# Mutating an antibody Fv against archaeal SRP19

The target is the signal recognition particle 19 kDa protein (SRP19) from Archaea.

Target sequence: MKDYEHHIIWLDYFNKNLSKGKGRRINKSKAVFDPSMDELVEAARLAGYEPKDVNDNARYPRRSYTRSGYIMVEKKEGINKSTVLNRIAEALLQIRSRRGK

Starting Fv, with heavy (HC) and light (LC) chains each numbered sequentially: VH: EVQLVQSGAEVKKPGASVKVSCKASGYNFKDSGIHWVRQAPGQGLEWIGGIYLLFDATVYRRKFQGRVTMTADTSTSTVYMELSSLRSEDTAVYYCARMDTGPSFGVWGQGTLVTVSS VL: DVQVTQSPSSLSASVGDRVTITCRSSQSLSDGINFSFLSWYLHKPGKAPQLLIYEVSTRASGVPDRFSGSGSGTDFTLTISSLQPEDFATYYCMQFNLFLATFGQGTKVEIK

Structure prediction before any mutation:
């Protein structure tokens, strides 16, 4: 029986440079260009999700995509993965709007 | 044990500036935002702003925009809040607080009394 | 911008009483993409504020179970089921929305 207590949230889900066929999961208008794992972790926290099992795949470029990393976040009752992704995406947009200021 | 330790009390004249420090320990300093909250005598808690270290971002309550600057020194794990053009109504206890799960303020510094008097 | 209003501003109660404090936010926590979160704090003169409740109803570590939070939408409640002598303090709700925090004006709980 698999553990169903977590969502896996891939960094590429939010990347404006990717088509949905290449891994993006949110509307392009809500995506950001080339997000970082640090940004994903902070966006998750701002969206109310404590990141677990952070995996940065940037060190293993043998695959056709070398920038994909992920976090795991606990599922919350009554909230589906699509809602989680949209919350994190909005937090990423807010991080980008405030960066360097 | 996660701790925030603030600098000592300050007495300033109107028109001066004050810089309060908040030294963090017990966690990876860059992992959480640090916010500042004050309480003037007879008043409630008032949020001033916050600093997020991972992406060098600040956010300030509009009331303080232009008078407040928050900075950090990662080598000492210390956040600073500087408030300029001080007025008597800036007399307050100033707290730093770490952003935790929720989001919420789970860890607080001990407070720094800033007195502005002529 | 978000406005957060507490009721009452103060109250007097005896040890053992059930105390209820309300918090009303001008912005719903369940609006569209739900980024708004509500937490409750206890503050005594001369001490740092203390987190009691986060995410509306989750008790912070070490907080006694006589403290509970509830509510949805714009209306939220902190309940102290049996008031203790150490609960004499001012209580604040706080709404957090993507970097921005807003405190209620506070409720002072006085023990008769």
């Amino acid at each position: 029986m698999k553990d169903y207590e977590h969502h896996i949230i891939w960094l590429d889900y939010f990347n404006k440079n990717l088509s949905k066929g290449k891994g993006r999961r949110i509307n392009k208008s809500k995506a950001v260009f080339d997000p970082s794992m640090d940004e994903l972790v902070e966006a998750a926290r701002l969206a109310g999700y404590e990141p677990k099992d952070v995996n940065d795949n940037a060190r293993y470029p043998r695959r056709s995509y070398t920038r994909s990393g992920y976090i795991m976040v606990e599922k919350k009752e009554g909230i589906n993965k699509s809602t989680v992704l949209n919350r994190i995406a909005e937090a990423l947009l807010q991080i980008r709007s405030r960066r360097g200021k | 044990e996660v701790q925030l330790v603030q600098s000592g009390a300050e007495v300033k004249k109107p028109g001066a500036s004050v810089k309060v420090s908040c030294k963090a320990s017990g966690y990876n300093f860059k992992d959480s935002g640090i916010h500042w909250v004050r309480q003037a005598p007879g008043q409630g808690l008032e949020w001033i702003g916050g600093i997020y270290l991972l992406f060098d971002a600040t956010v300030y309550r509009r009331k303080f925009q232009g008078r407040v600057t928050m900075t950090a020194d990662t080598s000492t794990s210390t956040v600073y809040m500087e408030l300029s053009s001080l007025r008597s109504e800036d007399t307050a206890v100033y707290y730093c607080a770490r952003m935790d799960t929720g989001p919420s303020f789970g860890v607080w510094g001990q407070g720094t009394l800033v007195t502005v008097s002529s | 911008d978000v406005q957060v209003t507490q009721s009452p501003s103060s109250l007097s109660a005896s040890v053992g009483d059930r105390v209820t404090i309300t918090c009303r936010s001008s912005q719903s926590l369940s609006d569209g993409i739900n980024f708004s979160f509500l937490s409750w704090y206890l503050h005594k003169p001369g001490k740092a504020p203390q987190l009691l409740i986060y995410e509306v109803s989750t008790r912070a570590s070490g907080v006694p179970d006589r403290f509970s939070g509830s509510g949805s939408g714009t209306d939220f409640t902190l309940t102290i089921s049996s008031l203790q002598p150490e609960d004499f303090a001012t209580y604040y709700c706080m709404q957090f929305n993507l970097f921005l925090a807003t405190f209620g004006q506070g409720t002072k709980v006085e023990i008769k």

However plausible they seem, the structures and binding effects described here are computed predictions, not measurements.

1. The mutation LC F96L is predicted to be damaging. In the starting design, LC Phe96 of CDR-L3 rests against Leu46 on a target helix. Leucine keeps the hydrophobic character but gives up the broad aromatic face, and the variant cannot be placed reliably on the target. The ring may be needed to cover target Leu46. The starting design remains the running best.

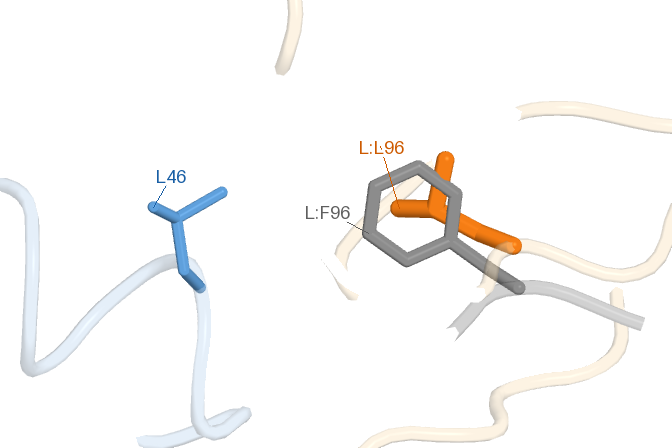
LC F96L beside target Leu46, with the old side chain in gray, the new one in orange and the target in blue. These views use one predicted model apiece and draw its polar contacts as dashes; the text follows the consensus of the predictions, so the two can differ.

2. HC F55E is strongly disfavored by the calculation. HC Phe55, in CDR-H2, lies against target Glu42 and Ile95, whereas the glutamate variant has no dependable binding geometry. A carboxylate here would probably be repelled by target Glu42 and offer little to the nonpolar Ile95. The mutation is dropped.

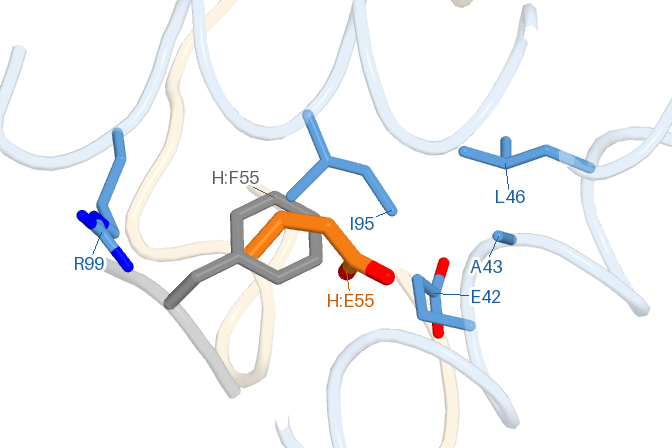
HC F55E, laid onto the earlier pose, with target Glu42, Leu46, Ile95 and Arg99.

3. Together, LC F35W and LC F99R are predicted to be very harmful. LC Phe35 of CDR-L1 contacts target Ala47, Arg87 and Glu90, while LC Phe99 of CDR-L3 sits among target Leu46, Gln94, Ile95 and Arg98. The variant's position on the target is uncertain. Tryptophan may crowd the first site, and arginine may bury a charge near target Arg98 at the second, but their effects cannot be separated. Neither is kept.

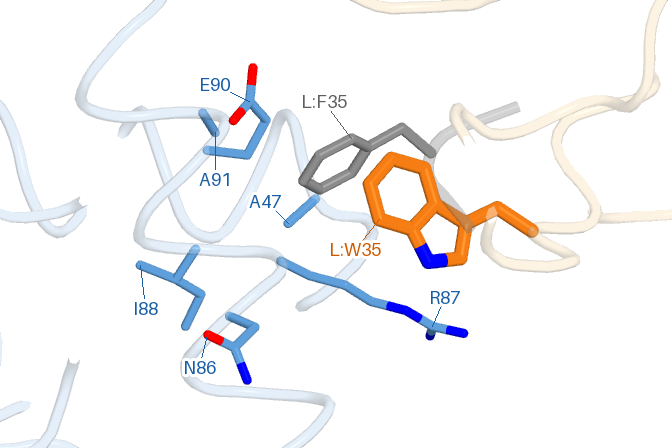
LC F35W, laid onto the earlier pose, with target Ala47, Arg87, Glu90 and Ala91.

4. With HC F55Q and LC E55N, the modelled interface deteriorates sharply. The first replaces the ring against target Glu42 and Ile95 with a polar amide, and the second removes the CDR-L2 charge that forms a salt bridge with target Lys76. No trustworthy complex emerges. Either loss could be responsible, and the starting design stands.

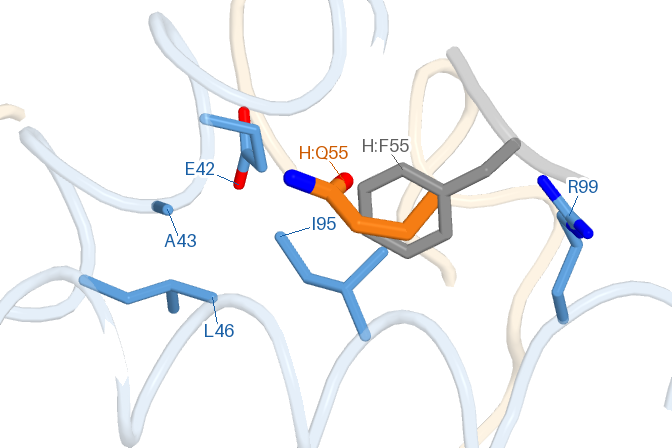
HC F55Q, superimposed on the earlier pose, near target Glu42, Leu46, Ile95 and Arg99.

5. HC F55L is predicted to be highly advantageous. Leucine retains the packing on target Glu42 and Ile95, adds Glu39 and Arg99, and hydrogen-bonds through its backbone to that arginine. Elsewhere, HC Leu54 reaches target Val41 and LC Phe35 reaches target Ala91. In exchange, HC Ala57 leaves target Arg98, and the backbone-to-backbone hydrogen bonds of HC Asp56 and Thr58 with target Gly100 and Lys101 disappear. A smaller, branched hydrophobe apparently lets the loop settle better against the helices. This variant becomes the running best.

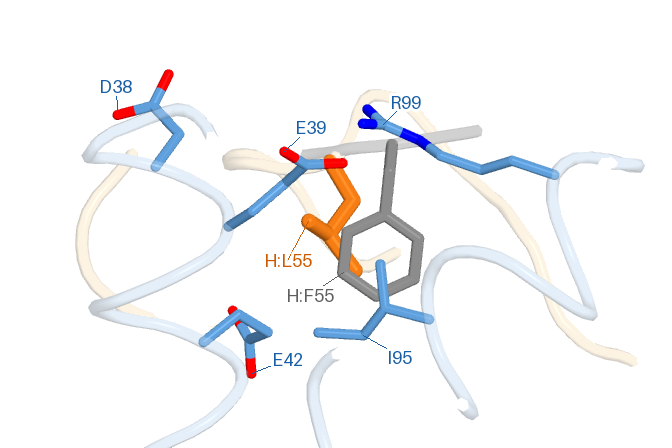
HC F55L among target Asp38, Glu39, Glu42, Ile95 and Arg99.

6. The calculation strongly disfavors HC L55W combined with LC F99H. Tryptophan brings a bulky double ring to the site that leucine fills between target Glu39, Glu42, Ile95 and Arg99. Histidine offers a smaller, more polar ring where LC Phe99 meets target Leu46 and Ile95. Crowding and lost hydrophobic contact are both plausible, though without a reliably placed complex neither can be confirmed. Both mutations are discarded.

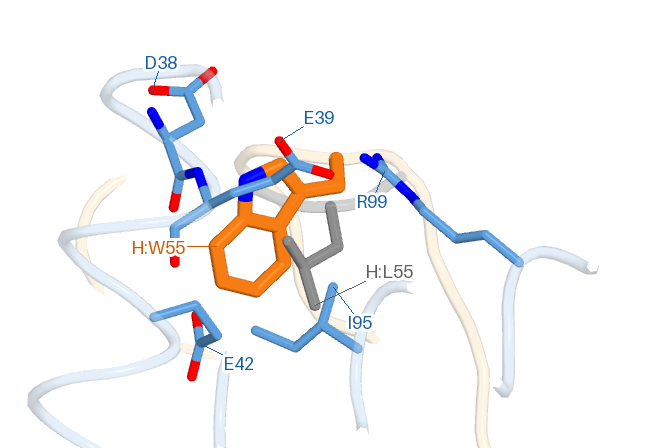
HC L55W, laid onto the earlier pose, with target Glu39, Glu42, Ile95 and Arg99.

7. The modelled interface improves when HC D31S and HC A57L are made together. In CDR-H1, HC Ser31 keeps the backbone hydrogen bond to target Arg45, which needs no particular side chain. In CDR-H2, HC Ala57 has no lasting contact, but the longer leucine lies against target Arg98, whose aliphatic stem suits a hydrophobic partner. That packing is the visible difference, although the step does not isolate it. Both mutations join the running best.

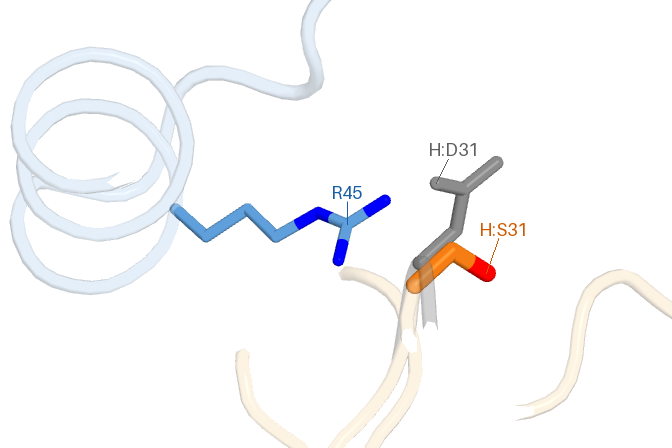
HC D31S beside target Arg45.

8. HC L55K is predicted to be severely damaging. Leucine in the running best contacts target Glu39, Glu42 and Ile95. With lysine the Fv binds in a different orientation, where the new residue forms salt bridges with target Asp38 and Asp56 and touches target Val41. Nearby acids make a positive charge look attractive, but these ion pairs seem a poor substitute for the original hydrophobic fit. Leucine stays.

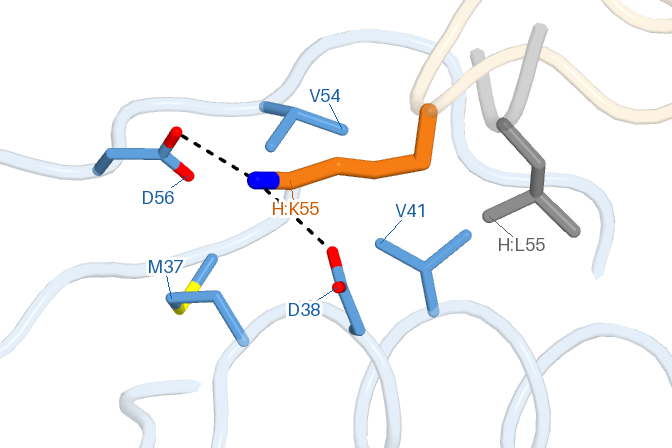
HC L55K, with the old binder laid onto the new pose, near target Asp38, Val41 and Asp56.

9. LC S30N is predicted to be harmless, with no real gain. Neither serine nor asparagine at this CDR-L1 position holds a contact with the target, which probably explains why exchanging one small polar residue for another matters so little. The running best keeps serine.

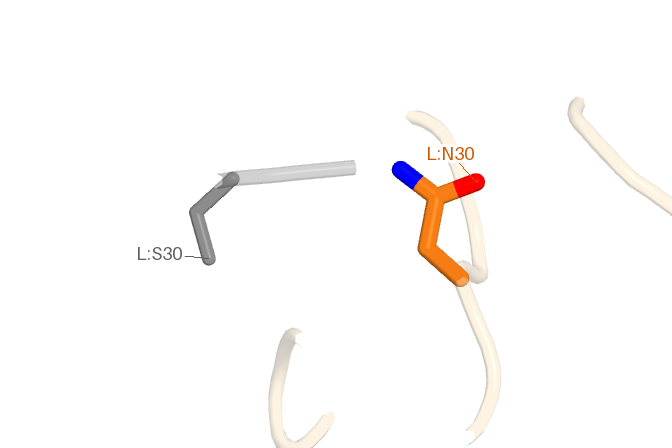
LC S30N, with the old binder laid onto the new pose and no target residue near enough to draw.

10. Pairing HC L55Y with LC I33P makes the modelled interface deteriorate greatly. Tyrosine puts a ring back at the site beside target Glu39, Glu42 and Ile95, where step 5 favors leucine over phenylalanine. LC Ile33 only grazes target Arg87, but proline could distort the CDR-L1 backbone and its neighboring contacts. The variant's binding mode is unresolved, so the blame cannot be divided, and the pair is set aside.

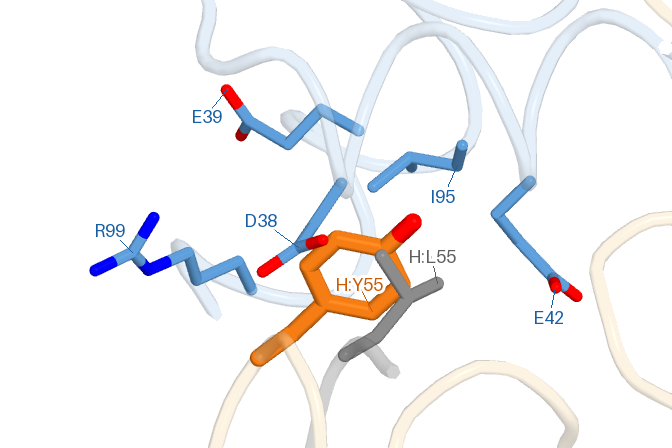
HC L55Y among target Asp38, Glu39, Glu42, Ile95 and Arg99.

11. LC L98F is predicted to be tolerated, leaving the design about level with the running best. LC Leu98 in CDR-L3 contacts target Gln94, and phenylalanine extends to Ala91 as well. The site seems to have room for a larger hydrophobe without rewarding the added contact. Leucine is retained.

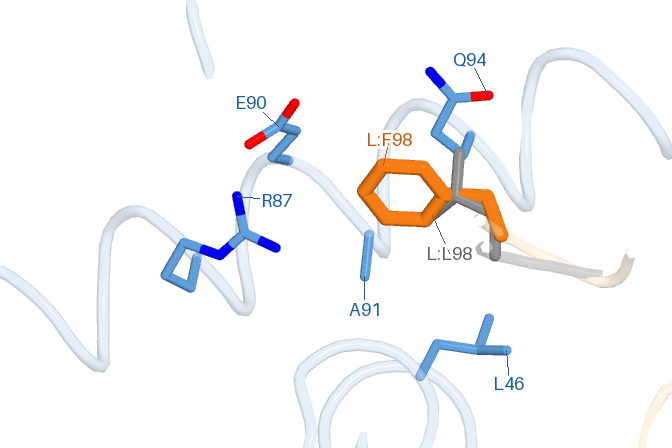
LC L98F near target Leu46, Glu90, Ala91 and Gln94.

12. HC S31T with HC P103E is predicted to be very harmful. Threonine loses the backbone hydrogen bond to target Arg45 and merely brushes it. In CDR-H3, HC Pro103 lightly touches target Arg45 and Leu46, whereas glutamate brings its charge close to target Glu42. Some packing appears elsewhere, including LC Phe37 on target Leu46, but HC Leu54, Leu55 and Val59 lose target Val41, Ile95 and Arg98, respectively. Repulsion, the lost hydrogen bond or both may unseat CDR-H2. Neither mutation is carried forward.

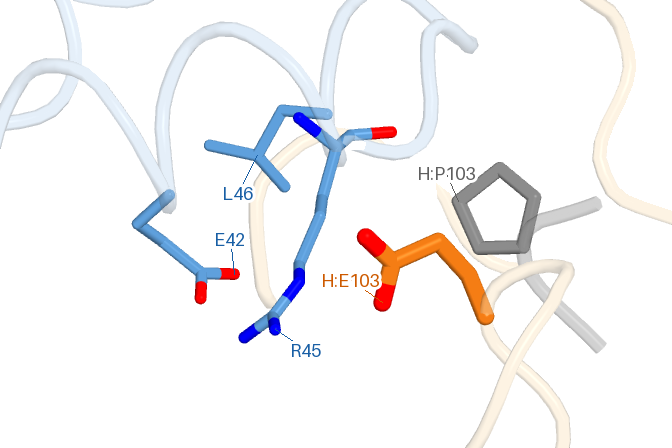
HC P103E with target Glu42, Arg45 and Leu46.

13. HC G33R is favored by the calculation. Glycine at this CDR-H1 position makes no persistent contact, while arginine lies along target Glu42 and Arg45 and forms a salt bridge with the glutamate. The new packing and ion pair appear to outweigh both the like charge of target Arg45 and the loss of a hydrogen bond from HC Thr101 to target Glu50. The variant becomes the running best.

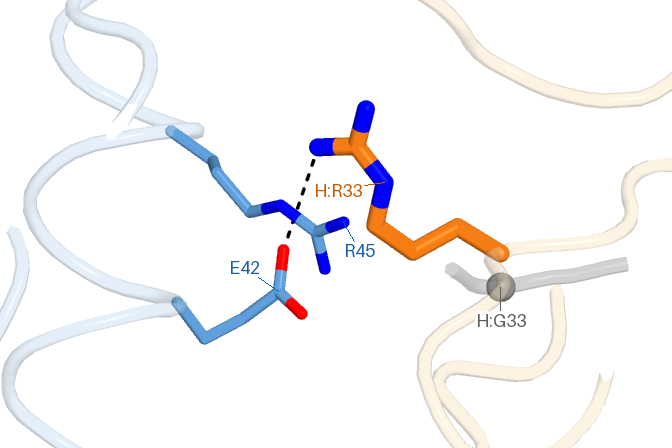
HC G33R beside target Glu42 and Arg45.

14. With HC L55R, the modelled interface deteriorates severely. Leucine now contacts target Asp38, Glu39, Glu42 and Ile95. Arginine instead pairs with target Asp12 and Asp34 in a different binding arrangement. As with lysine, the site apparently cannot accommodate a long, charged side chain, even though arginine helps at HC position 33. The mutation is rejected.

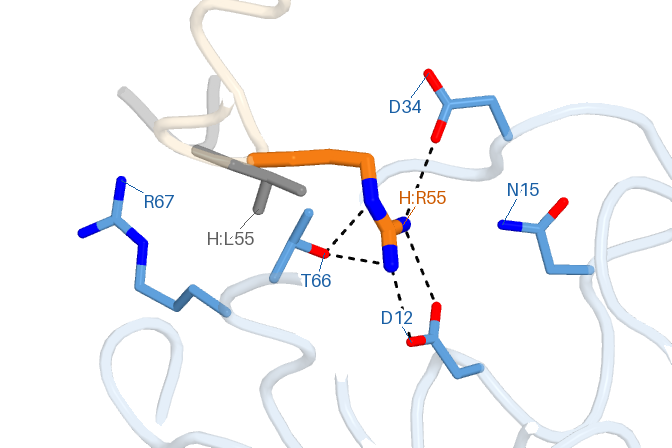
HC L55R, with the old binder laid onto the new pose, near target Asp12, Asn15 and Asp34.

15. The combination of HC L55F and LC F35L is predicted to be damaging. HC Phe55 keeps leucine's partners and adds target Arg99, and LC Leu35 adds target Glu90 and Ala91 to Ala47 and Arg87. HC Tyr52, however, loses target Leu46. These contacts do not clearly explain the decline. Step 5 suggests that the returning phenylalanine contributes, but the effect of LC F35L alone is unknown. The running best is unchanged.

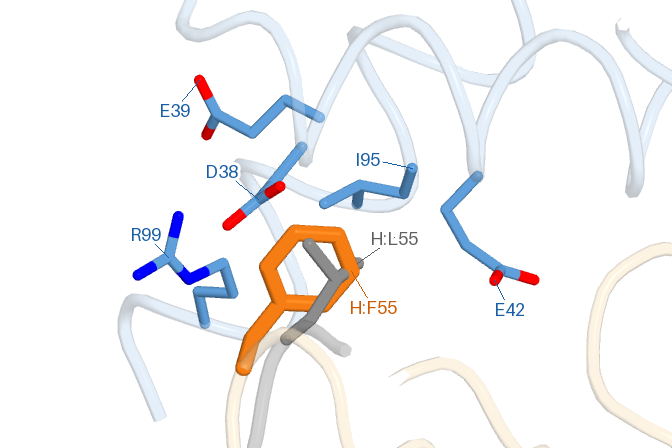
HC L55F among target Asp38, Glu39, Glu42, Ile95 and Arg99.

16. The calculation is indifferent to HC P103N. Proline skims target Arg45, Leu46 and Gly48, while asparagine hydrogen-bonds to the backbone of the first two. HC Tyr52 again loses its packing on target Leu46. The new bonds may only repay that loss and the cost of removing water from an amide. Proline stays.

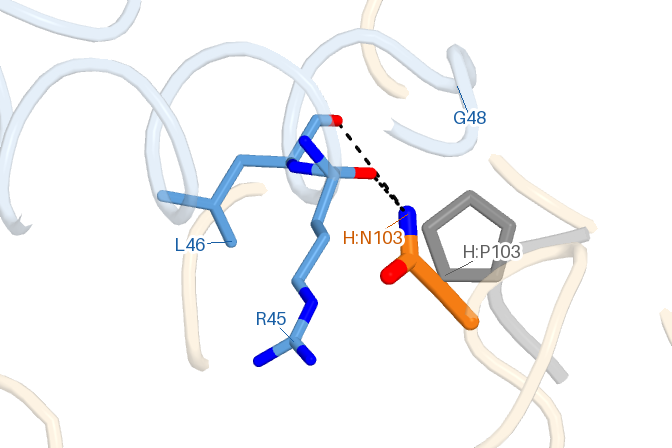
HC P103N with target Arg45, Leu46 and Gly48.

17. LC S30F and LC I33L together are predicted to be tolerated, without benefit. LC position 30 still has no stable contact, even with a large ring. LC Ile33 rests on target Glu90, which leucine only just reaches, suggesting that this packing contributes little. Neither mutation is adopted.

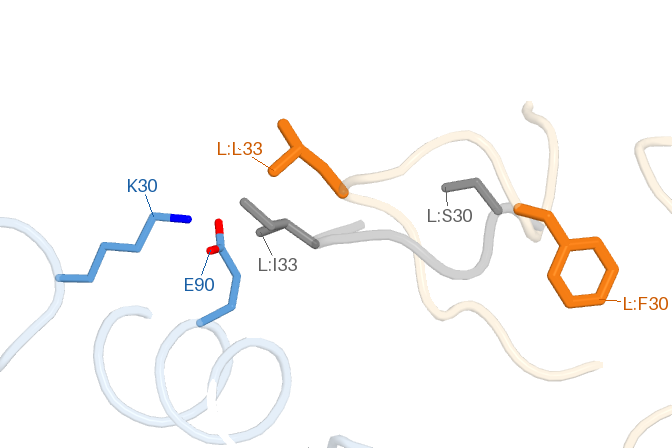
LC I33L and LC S30F with target Lys30 and Glu90.

The best design overall is the variant from step 13, carrying HC D31S, G33R, F55L and A57L with an unchanged light chain. The calculation strongly favors it over the start and models its interface with confidence.

Final sequence: VH: EVQLVQSGAEVKKPGASVKVSCKASGYNFKSSRIHWVRQAPGQGLEWIGGIYLLLDLTVYRRKFQGRVTMTADTSTSTVYMELSSLRSEDTAVYYCARMDTGPSFGVWGQGTLVTVSS VL: DVQVTQSPSSLSASVGDRVTITCRSSQSLSDGINFSFLSWYLHKPGKAPQLLIYEVSTRASGVPDRFSGSGSGTDFTLTISSLQPEDFATYYCMQFNLFLATFGQGTKVEIK

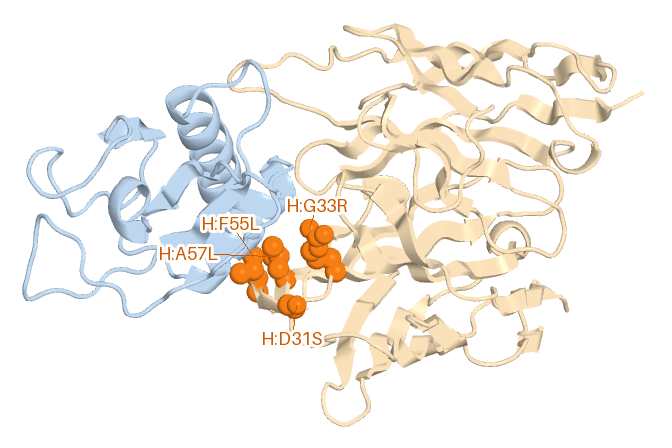
The whole final complex, with the target pale blue, the binder pale orange and side chains that differ from the start as orange spheres.

The predictions favor a binder that covers the target's helical surface around Leu46 and Ile95 with hydrophobic side chains and pairs charges at selected sites. The clearest preference is for leucine at HC position 55, against target Asp38, Glu39, Glu42 and Ile95. Around it, HC Leu54 meets target Asp38 and Val41, HC Tyr52 meets target Glu42 and Leu46, and HC Leu57 and Val59 lie on target Arg98. Arginine is favored at HC position 33, where it pairs with target Glu42, while the backbone of HC Ser31 holds target Arg45.

On the light chain, the favored design keeps aromatic rings: LC Phe96 and Phe99 on target Leu46, and LC Phe35 and Phe37 on target Ala47. It also keeps LC Glu55 opposite target Lys76. Of these, only LC Phe96 is tested alone. The substitutions tried at LC positions 30 and 98, leucine at LC 33 and asparagine at HC 103 appear neutral.

The predictions argue against either charge or phenylalanine at HC 55, and against leucine at LC 96. On the weaker evidence of paired mutations, they also discourage glutamine or larger rings at HC 55, polar or charged residues at LC 99, proline at LC 33, and an acid at HC 103 near target Glu42.